# Shaping an antibody interface with the protease Prp

The target is Prp, a ribosomal processing cysteine protease from Eubacteriaceae. Its binding site includes a helical surface from I42 to V52, a loop from S53 to L56, the strand residues I58 and I60, and a loop running into a helix from K72 to T78.

Target sequence: MIQINVWEDEEQKIKKFLVKGHAGYGEEGWDIVCSAVSALTIATLNGLTEYVSIPLDIEIEDGYVYCAITTKMSKLQTIQSQAILQTMKLAFENIVDEYGEYVKMDKMKI

Starting antibody Fv: VH: QVQLVQSGAEVKKPGASVKVSCKASGYDFELYILHWVRQAPGQRLEWMGDITIDNGDTGYNQKFKGRVTITRDTSASTAYMELSSLRSEDTAVYYCARDYDQTLDSWGQGTLVTVSS VL: DIVMTQSPLSLPVTPGEPASISCRSRQSLSRRYGNTFVAWYLQKPGQSPQLLIYKVSRRFSGVPDRFSGSGSGTDFTLKISRVEAEDVGVYYCFQNTKGPITFGGGTKLEIK

All structures and binding effects here are computed rather than measured, and they may be mistaken. Numbering runs sequentially along each chain. Antibody residues carry a VH or VL label, and unlabeled residues belong to the target.

At the outset, VH covers the target from K72 to L76 and reaches S53 and P55 with its CDR-H3 loop, while VL spans T49 to I60. Each candidate is built on the best design so far, the current lead, and compared with it.

## The central loop and its neighbors

What happens when VH E30P, VH Q102W and VL Y33Q are made together?

Predicted binding is reduced, and the starting design stays. The tryptophan extends the old contact with target P55 to S53, I54 and Q77, and hydrogen-bonds to the S53 backbone, but VH D101 loses touch with S53. VL Q33 gives up the tyrosine's contact with I60 while reaching T49 and bonding to N46. VH position 30 only grazes K75 either way. New contacts evidently do not guarantee a gain, and no single substitution can be blamed.

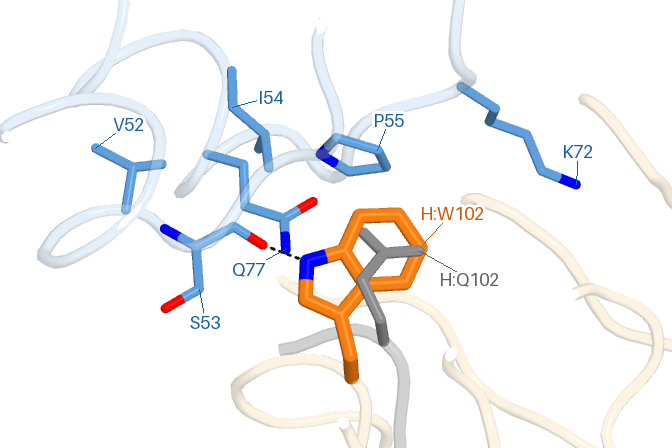
VH Q102W near target S53, I54, P55 and Q77, with the old side chain in gray, the new one in orange and target residues in blue. Here and below, any dashes link polar atoms that lie close in one sampled model; the description keeps to bonds found in a majority of the models.

What does VH D101E do on its own?

It is predicted to stabilize the complex, and it becomes the current lead. Glutamate keeps the charge and the contact with target S53 while adding one carbon of reach. Elsewhere, VL Y33 gains contact with L45 and VL R58 forms a salt bridge with E50, so the benefit may come from a small shift in how the antibody sits.

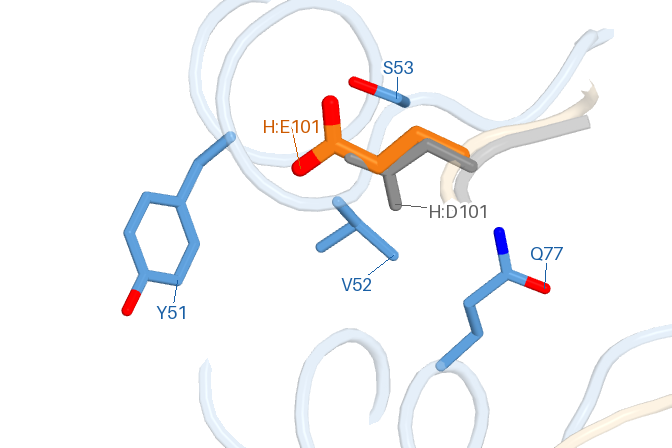
VH D101E beside target Y51, V52, S53 and Q77.

How does the combination of VH D50Q, VL R32F and VL F37E fare?

It comes out behind in the prediction. Neutral glutamine cannot keep the salt bridge that VH D50 makes with target K72. VL F32 rests against I60 in place of the arginine's hydrogen bond to its backbone. VL E37 hardly reaches S53, whereas the original ring covered both S53 and P55. Losing the charge pair and that aromatic cover could both contribute.

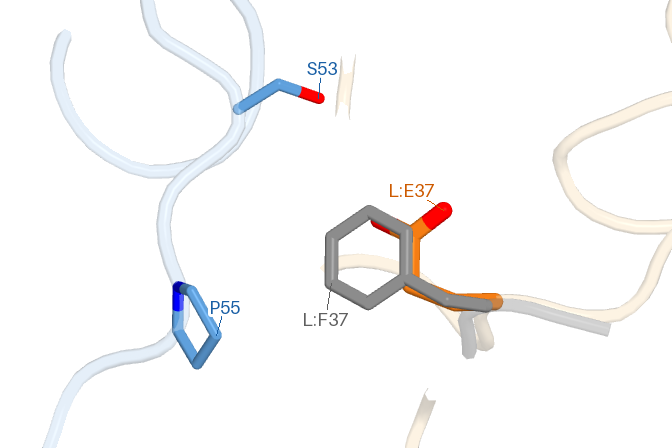
VL F37E with target S53 and P55.

And VH E101I with VL R32K and VL Y33Q?

Predicted binding is essentially unchanged, so the current lead stands. VH I101 still lies against target S53. VL K32 loses the bond to the I60 backbone, and VL Q33 keeps I58 and I60 but lets go of L45 and T49. Either these lost contacts matter little, or the isoleucine offsets them.

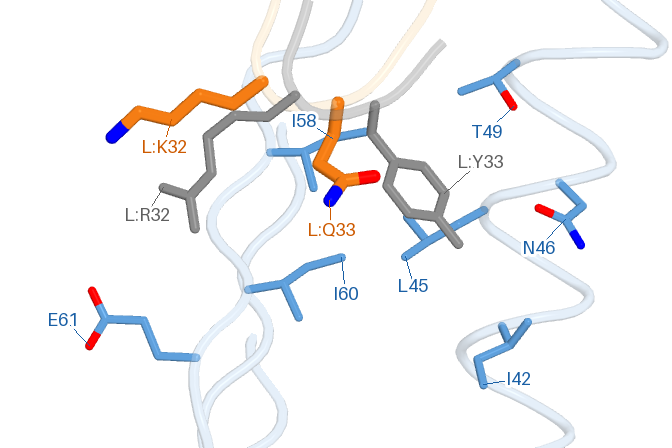
VL Y33Q and VL R32K near target L45, T49, I58 and I60.

## The two flanks of the site

What is the effect of VH L31F?

The prediction stays about level, and leucine is retained. Both residues lie against target K75 and L76 and use their backbone to bond with S74 and L76. The larger ring also reaches I79, while VH D54 loses its salt bridge with K75. Since the hydrogen bonds here come from the main chain, a different hydrophobic side chain can plausibly preserve them.

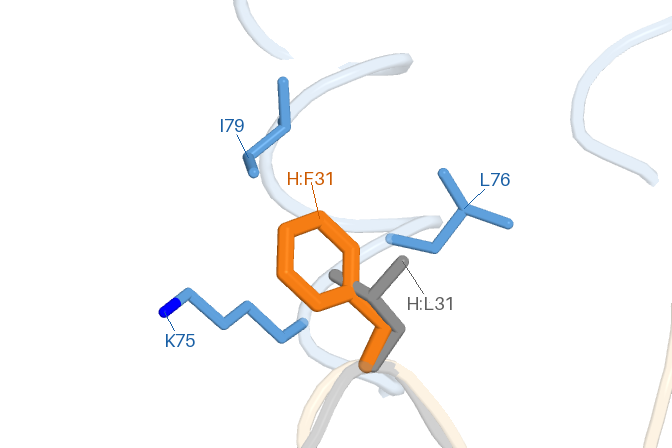
VH L31F beside target K75, L76 and I79.

Where do VH I33T, VL R32M and VL R58L leave the design?

It is less likely to bind, by the model. VH I33 lay along target K72, M73 and S74, but the smaller, more polar threonine merely brushes S74. VL M32 loses the bond to the I60 backbone, and VL L58 cannot pair with E50. The other two look the likelier causes, since the previous substitution at VL position 32 lost the same bond without a net penalty.

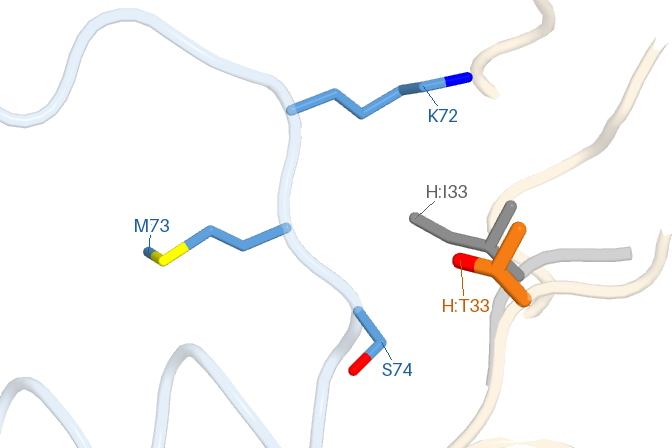
VH I33T with target K72, M73 and S74.

What follows from VH D50T, VH D57L and VL K55N?

These are predicted to diminish binding. None of the new side chains keeps a lasting contact with the target. The salt bridge from VH D50 to K72 disappears, along with the light touch of VH D57 on that lysine. VL N55, shorter than lysine, drops the hydrogen bond to S53. VL N35 picks up a bond to S53, apparently without making up the difference.

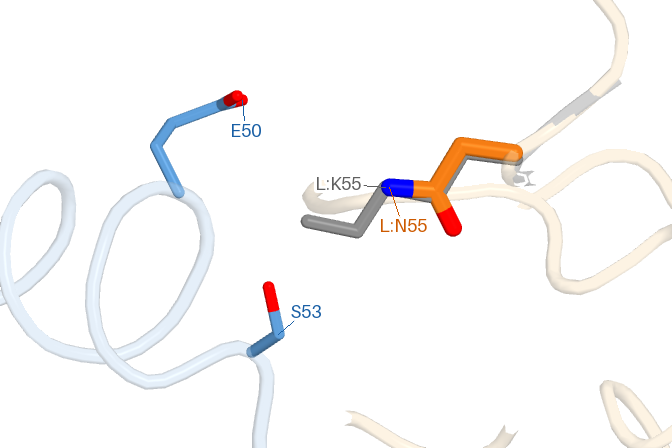
VL K55N near target E50 and S53.

What about VH T52R together with VL R32I and VL N35P?

Predicted binding is improved, and all three pass into the current lead. VH T52 scarcely met target K72 and M73, whereas the long arginine lies along S74 and hydrogen-bonds to T78 and the M73 backbone. VL I32 trades a backbone bond for nonpolar contact with I58 and I60. VL P35 likewise gives up a bond to the T49 backbone and settles against T49 and E50.

Nearby, VH D57 gains a backbone bond to K72 and VL K55 bonds to the E50 backbone, although VH D54 loses its salt bridge with K75. A closer fit on both flanks is a reasonable explanation, but the credit cannot be divided.

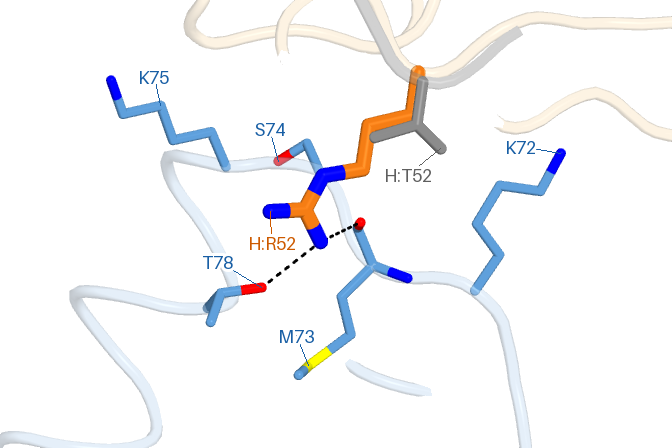
VH T52R among target K72, M73, S74, K75 and T78.

## CDR-L3

How does the model respond to VL T97A?

It predicts much the same binding, and the substitution is not adopted here. Neither threonine nor alanine makes a steady contact with the target. VL R31 gains contact with P55 and VH I33 loses M73, with no evident net effect.

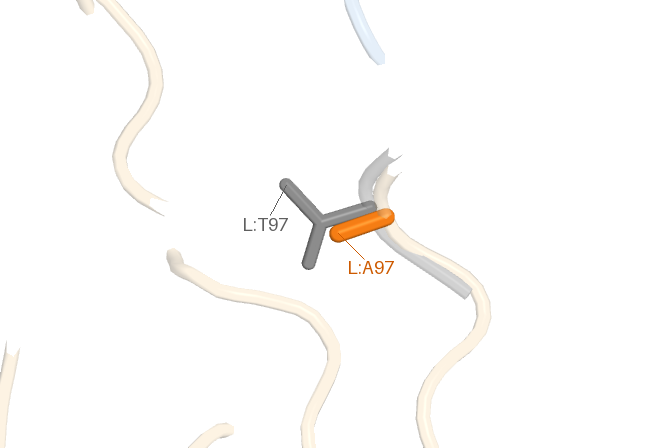
VL T97A, with no target residue close enough to be drawn.

## Around target K72 and E50

What comes of VH L31I, VH D50W, VH E101F and VL P35S?

The candidate falls far behind in the prediction. VH W50 touches target K72 but cannot pair with its charge, and VH I31 loses both its backbone bond and its packing with K75. VH F101 spreads over V52, S53, L76 and Q77 at the cost of a hydrogen bond to S53. VL S35 bonds to E50 but leaves T49. The added bulk and polar bonds seem a poor exchange for the weakened hold on K72 and K75.

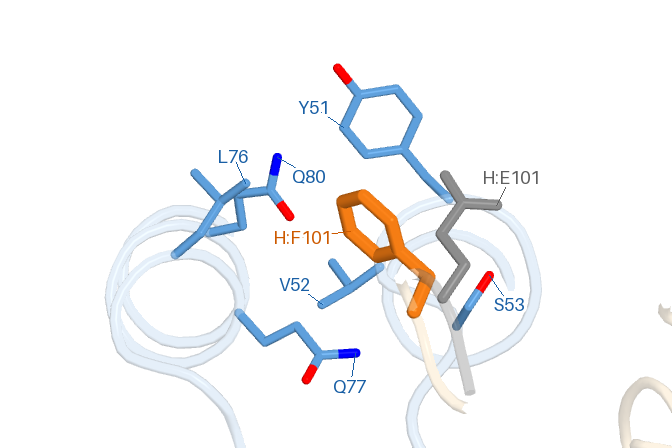
VH E101F near target V52, S53, L76 and Q77.

How do VH Y32R, VH D50G and VH D54Y fare as a set?

Predicted binding is sharply reduced, and the model cannot place the antibody with any confidence. In the current lead, these VH positions meet target L76, K72 and K75, respectively. Removing two acids and adding an arginine beside two target lysines is plausibly unfavorable, but there are no reliable new contacts to confirm it.

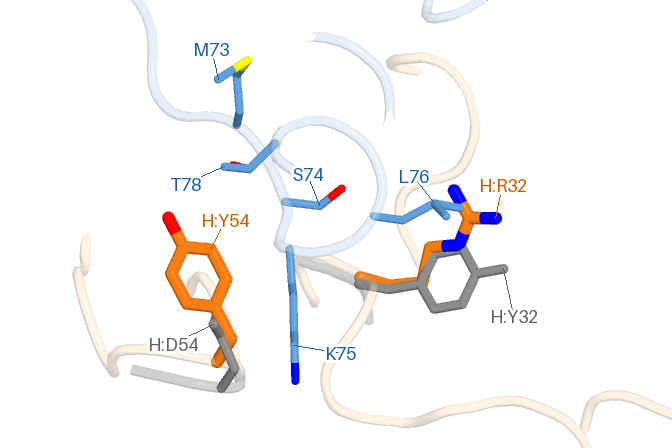
VH Y32R and VH D54Y, laid onto the earlier design's pose, near target S74, K75 and L76.

What happens with VH I33E, VH D57Q and VL P35K?

They are predicted to destabilize the complex greatly. VH E33 forms a salt bridge with target K72 but loses M73, and VH Q57 touches K72 without the former backbone bond. VL K35 keeps E50 and loses T49. VH L31 also loses its backbone bond with K75. An attractive charge pair does not rescue this set, perhaps because the snug fit along the target loop matters more.

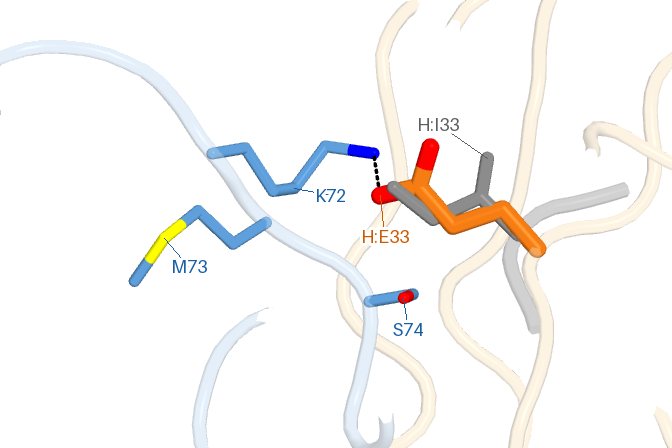
VH I33E beside target K72, M73 and S74.

And VL P35K by itself?

Predicted binding is reduced, though less severely. The lysine touches target E50 and bonds to it through its own backbone, but forms no salt bridge and gives up T49. Compact, rigid proline may simply fit this helical surface better. The milder loss suggests that the VH substitutions added to the previous candidate's deficit.

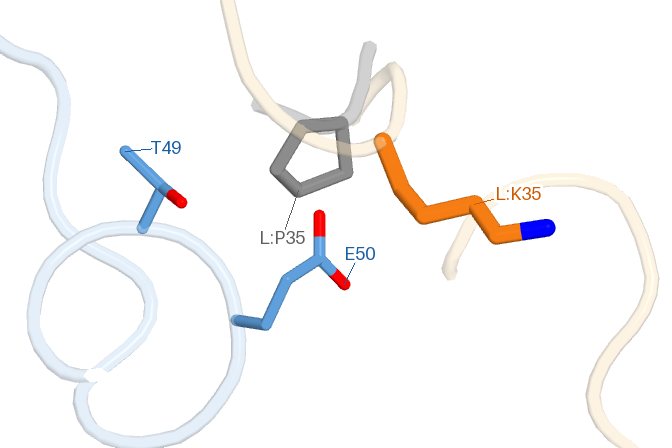
VL P35K with target T49 and E50.

## Aromatic contacts and the heavy-chain loops

What results from VH Y32R, VL I32M and VL F37R?

The design is much less likely to bind, by the model. VH R32 leaves target L76 and only skims Y51, while VL M32 has a faint hold on I58 and I60. VL R37 gains a salt bridge with E50 but abandons S53 and P55. VH L31 also loses backbone bonds to S74 and K75. Charged side chains appear to be poor stand-ins for these rings, though neither swap is tested alone.

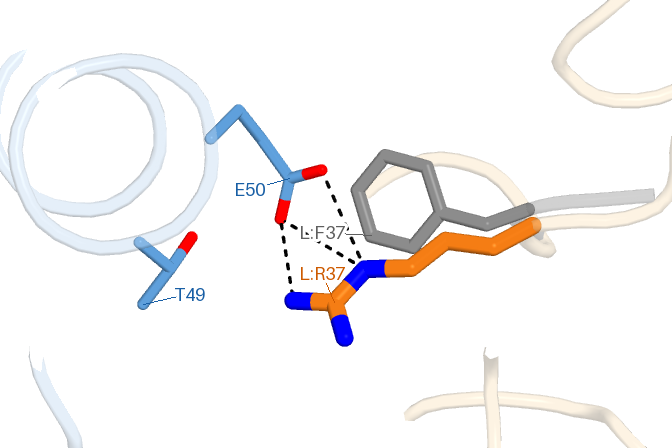
VL F37R near target T49 and E50, with the old binder laid onto the new pose.

How does the prediction treat VH Y32D, VH R52K, VH D54Y and VL Y33F?

The candidate comes out far behind, with no trustworthy binding arrangement, so only the old contacts offer clues. The VH substitutions remove the ring beside target L76, shorten the side chain bonding to M73 and T78, and add bulk beside K75. VL F33 lacks the hydroxyl that probably supplied the tyrosine's bond to N46. Any of these could contribute.

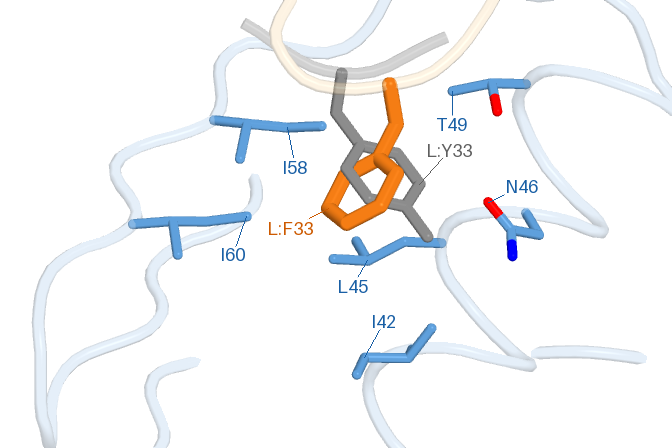
VL Y33F near target L45, N46, I58 and I60.

What do VH L31I, VH I33Q and VH E101T do?

They are predicted to diminish binding substantially. VH I31 keeps target L76 but loses backbone bonds to S74 and K75. VH Q33 loses M73, and VH T101 touches S53 without hydrogen-bonding to it. Both candidates carrying VH I31 lose its contact with K75, hinting that a branch so near the backbone disturbs a fit that leucine and phenylalanine allow.

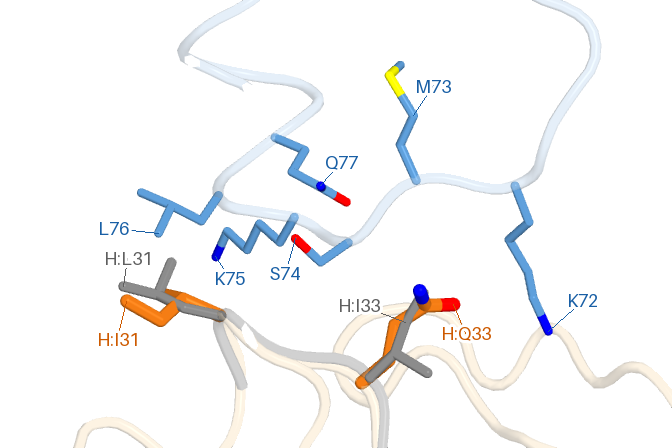
VH L31I and VH I33Q along the target from K72 to Q77.

What is the effect of VH D54W alone?

Predicted binding is greatly reduced. Tryptophan widens the contact from target K75 to M73 and S74, but VH R52 loses S74 and its bond to the M73 backbone, and VH I33 loses K72. The large ring probably crowds out better-placed neighbors. Loss of the negative charge may also matter, although the current lead has no salt bridge here.

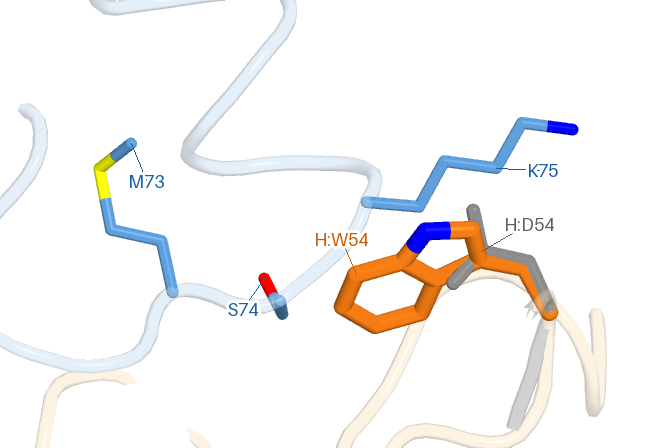
VH D54W beside target M73, S74 and K75.

## CDR-H3 and the light-chain loops

What happens with VH E101K, VH Q102N, VL R31M and VL T97A?

The set is predicted to boost binding, and it becomes the current lead. VH K101 stays against target S53 but loses the hydrogen bond. The shorter VH N102 loosens its contact with P55, while VL M31 settles against that proline, which the arginine only grazed. VL A97 remains away from the target. VL F37 also gains I54, and VL K55 forms a salt bridge with E50, while VH D57 loses its backbone bond to K72.

Better nonpolar cover of the central loop and the new charge pair may explain the gain. Only VL T97A was tested alone, and it made little difference.

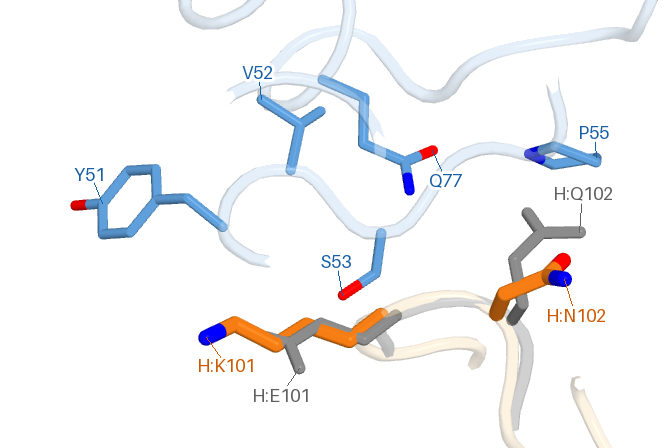
VH E101K and VH Q102N near target S53, P55 and Q77.

## What the target wants from a binder

That last candidate is the best overall. It comes out far ahead of the start in the prediction, with a confidently modelled interface. Relative to the start, it carries VH T52R, VH D101K and VH Q102N, plus VL R31M, VL R32I, VL N35P and VL T97A.

Final sequence: VH: QVQLVQSGAEVKKPGASVKVSCKASGYDFELYILHWVRQAPGQRLEWMGDIRIDNGDTGYNQKFKGRVTITRDTSASTAYMELSSLRSEDTAVYYCARDYKNTLDSWGQGTLVTVSS VL: DIVMTQSPLSLPVTPGEPASISCRSRQSLSMIYGPTFVAWYLQKPGQSPQLLIYKVSRRFSGVPDRFSGSGSGTDFTLKISRVEAEDVGVYYCFQNAKGPITFGGGTKLEIK

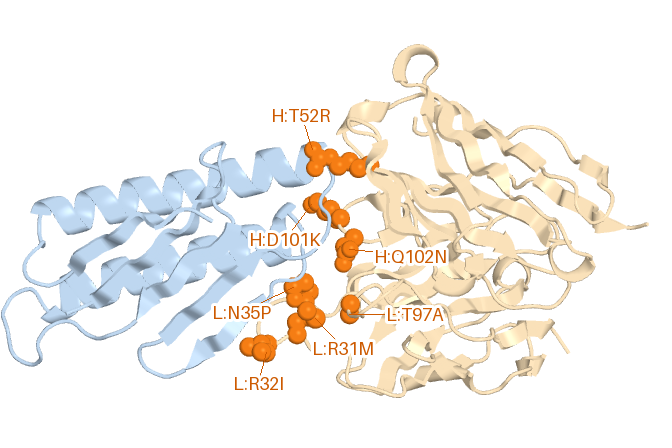
The whole final complex, with the target in pale blue, the binder in pale orange and side chains that differ from the start as orange spheres.

Along the target from K72 to T78, the predictions favor a close fit that preserves the backbone bonds of VH position 31, with leucine or phenylalanine there. They also favor aromatic VH Y32 against L76, hydrophobic VH I33 along the loop, acidic VH D50 opposite K72, and the long hydrogen-bond donor VH R52 reaching M73 and T78. VH position 54 does best left as a small aspartate.

Across the central loop and strand, they favor nonpolar cover: VL F37 and VL M31 at P55, VL I32 at I58, and VL Y33 spanning L45 to I60 while bonding to N46. The helix is matched by compact VL P35 at T49 and by basic VL K55 and VL R58 at E50. VH position 101 appears to accept either charge beside S53.

The predictions argue against bulk at VH position 54, lysine at VL position 35, and combinations that remove the acid facing K72 or put polar or charged residues at VH positions 32 and 33 or VL position 37. Much of this evidence comes from grouped substitutions, so individual preferences remain tentative. Added contacts and salt bridges often fail to improve predicted binding when an existing close fit is lost along the way.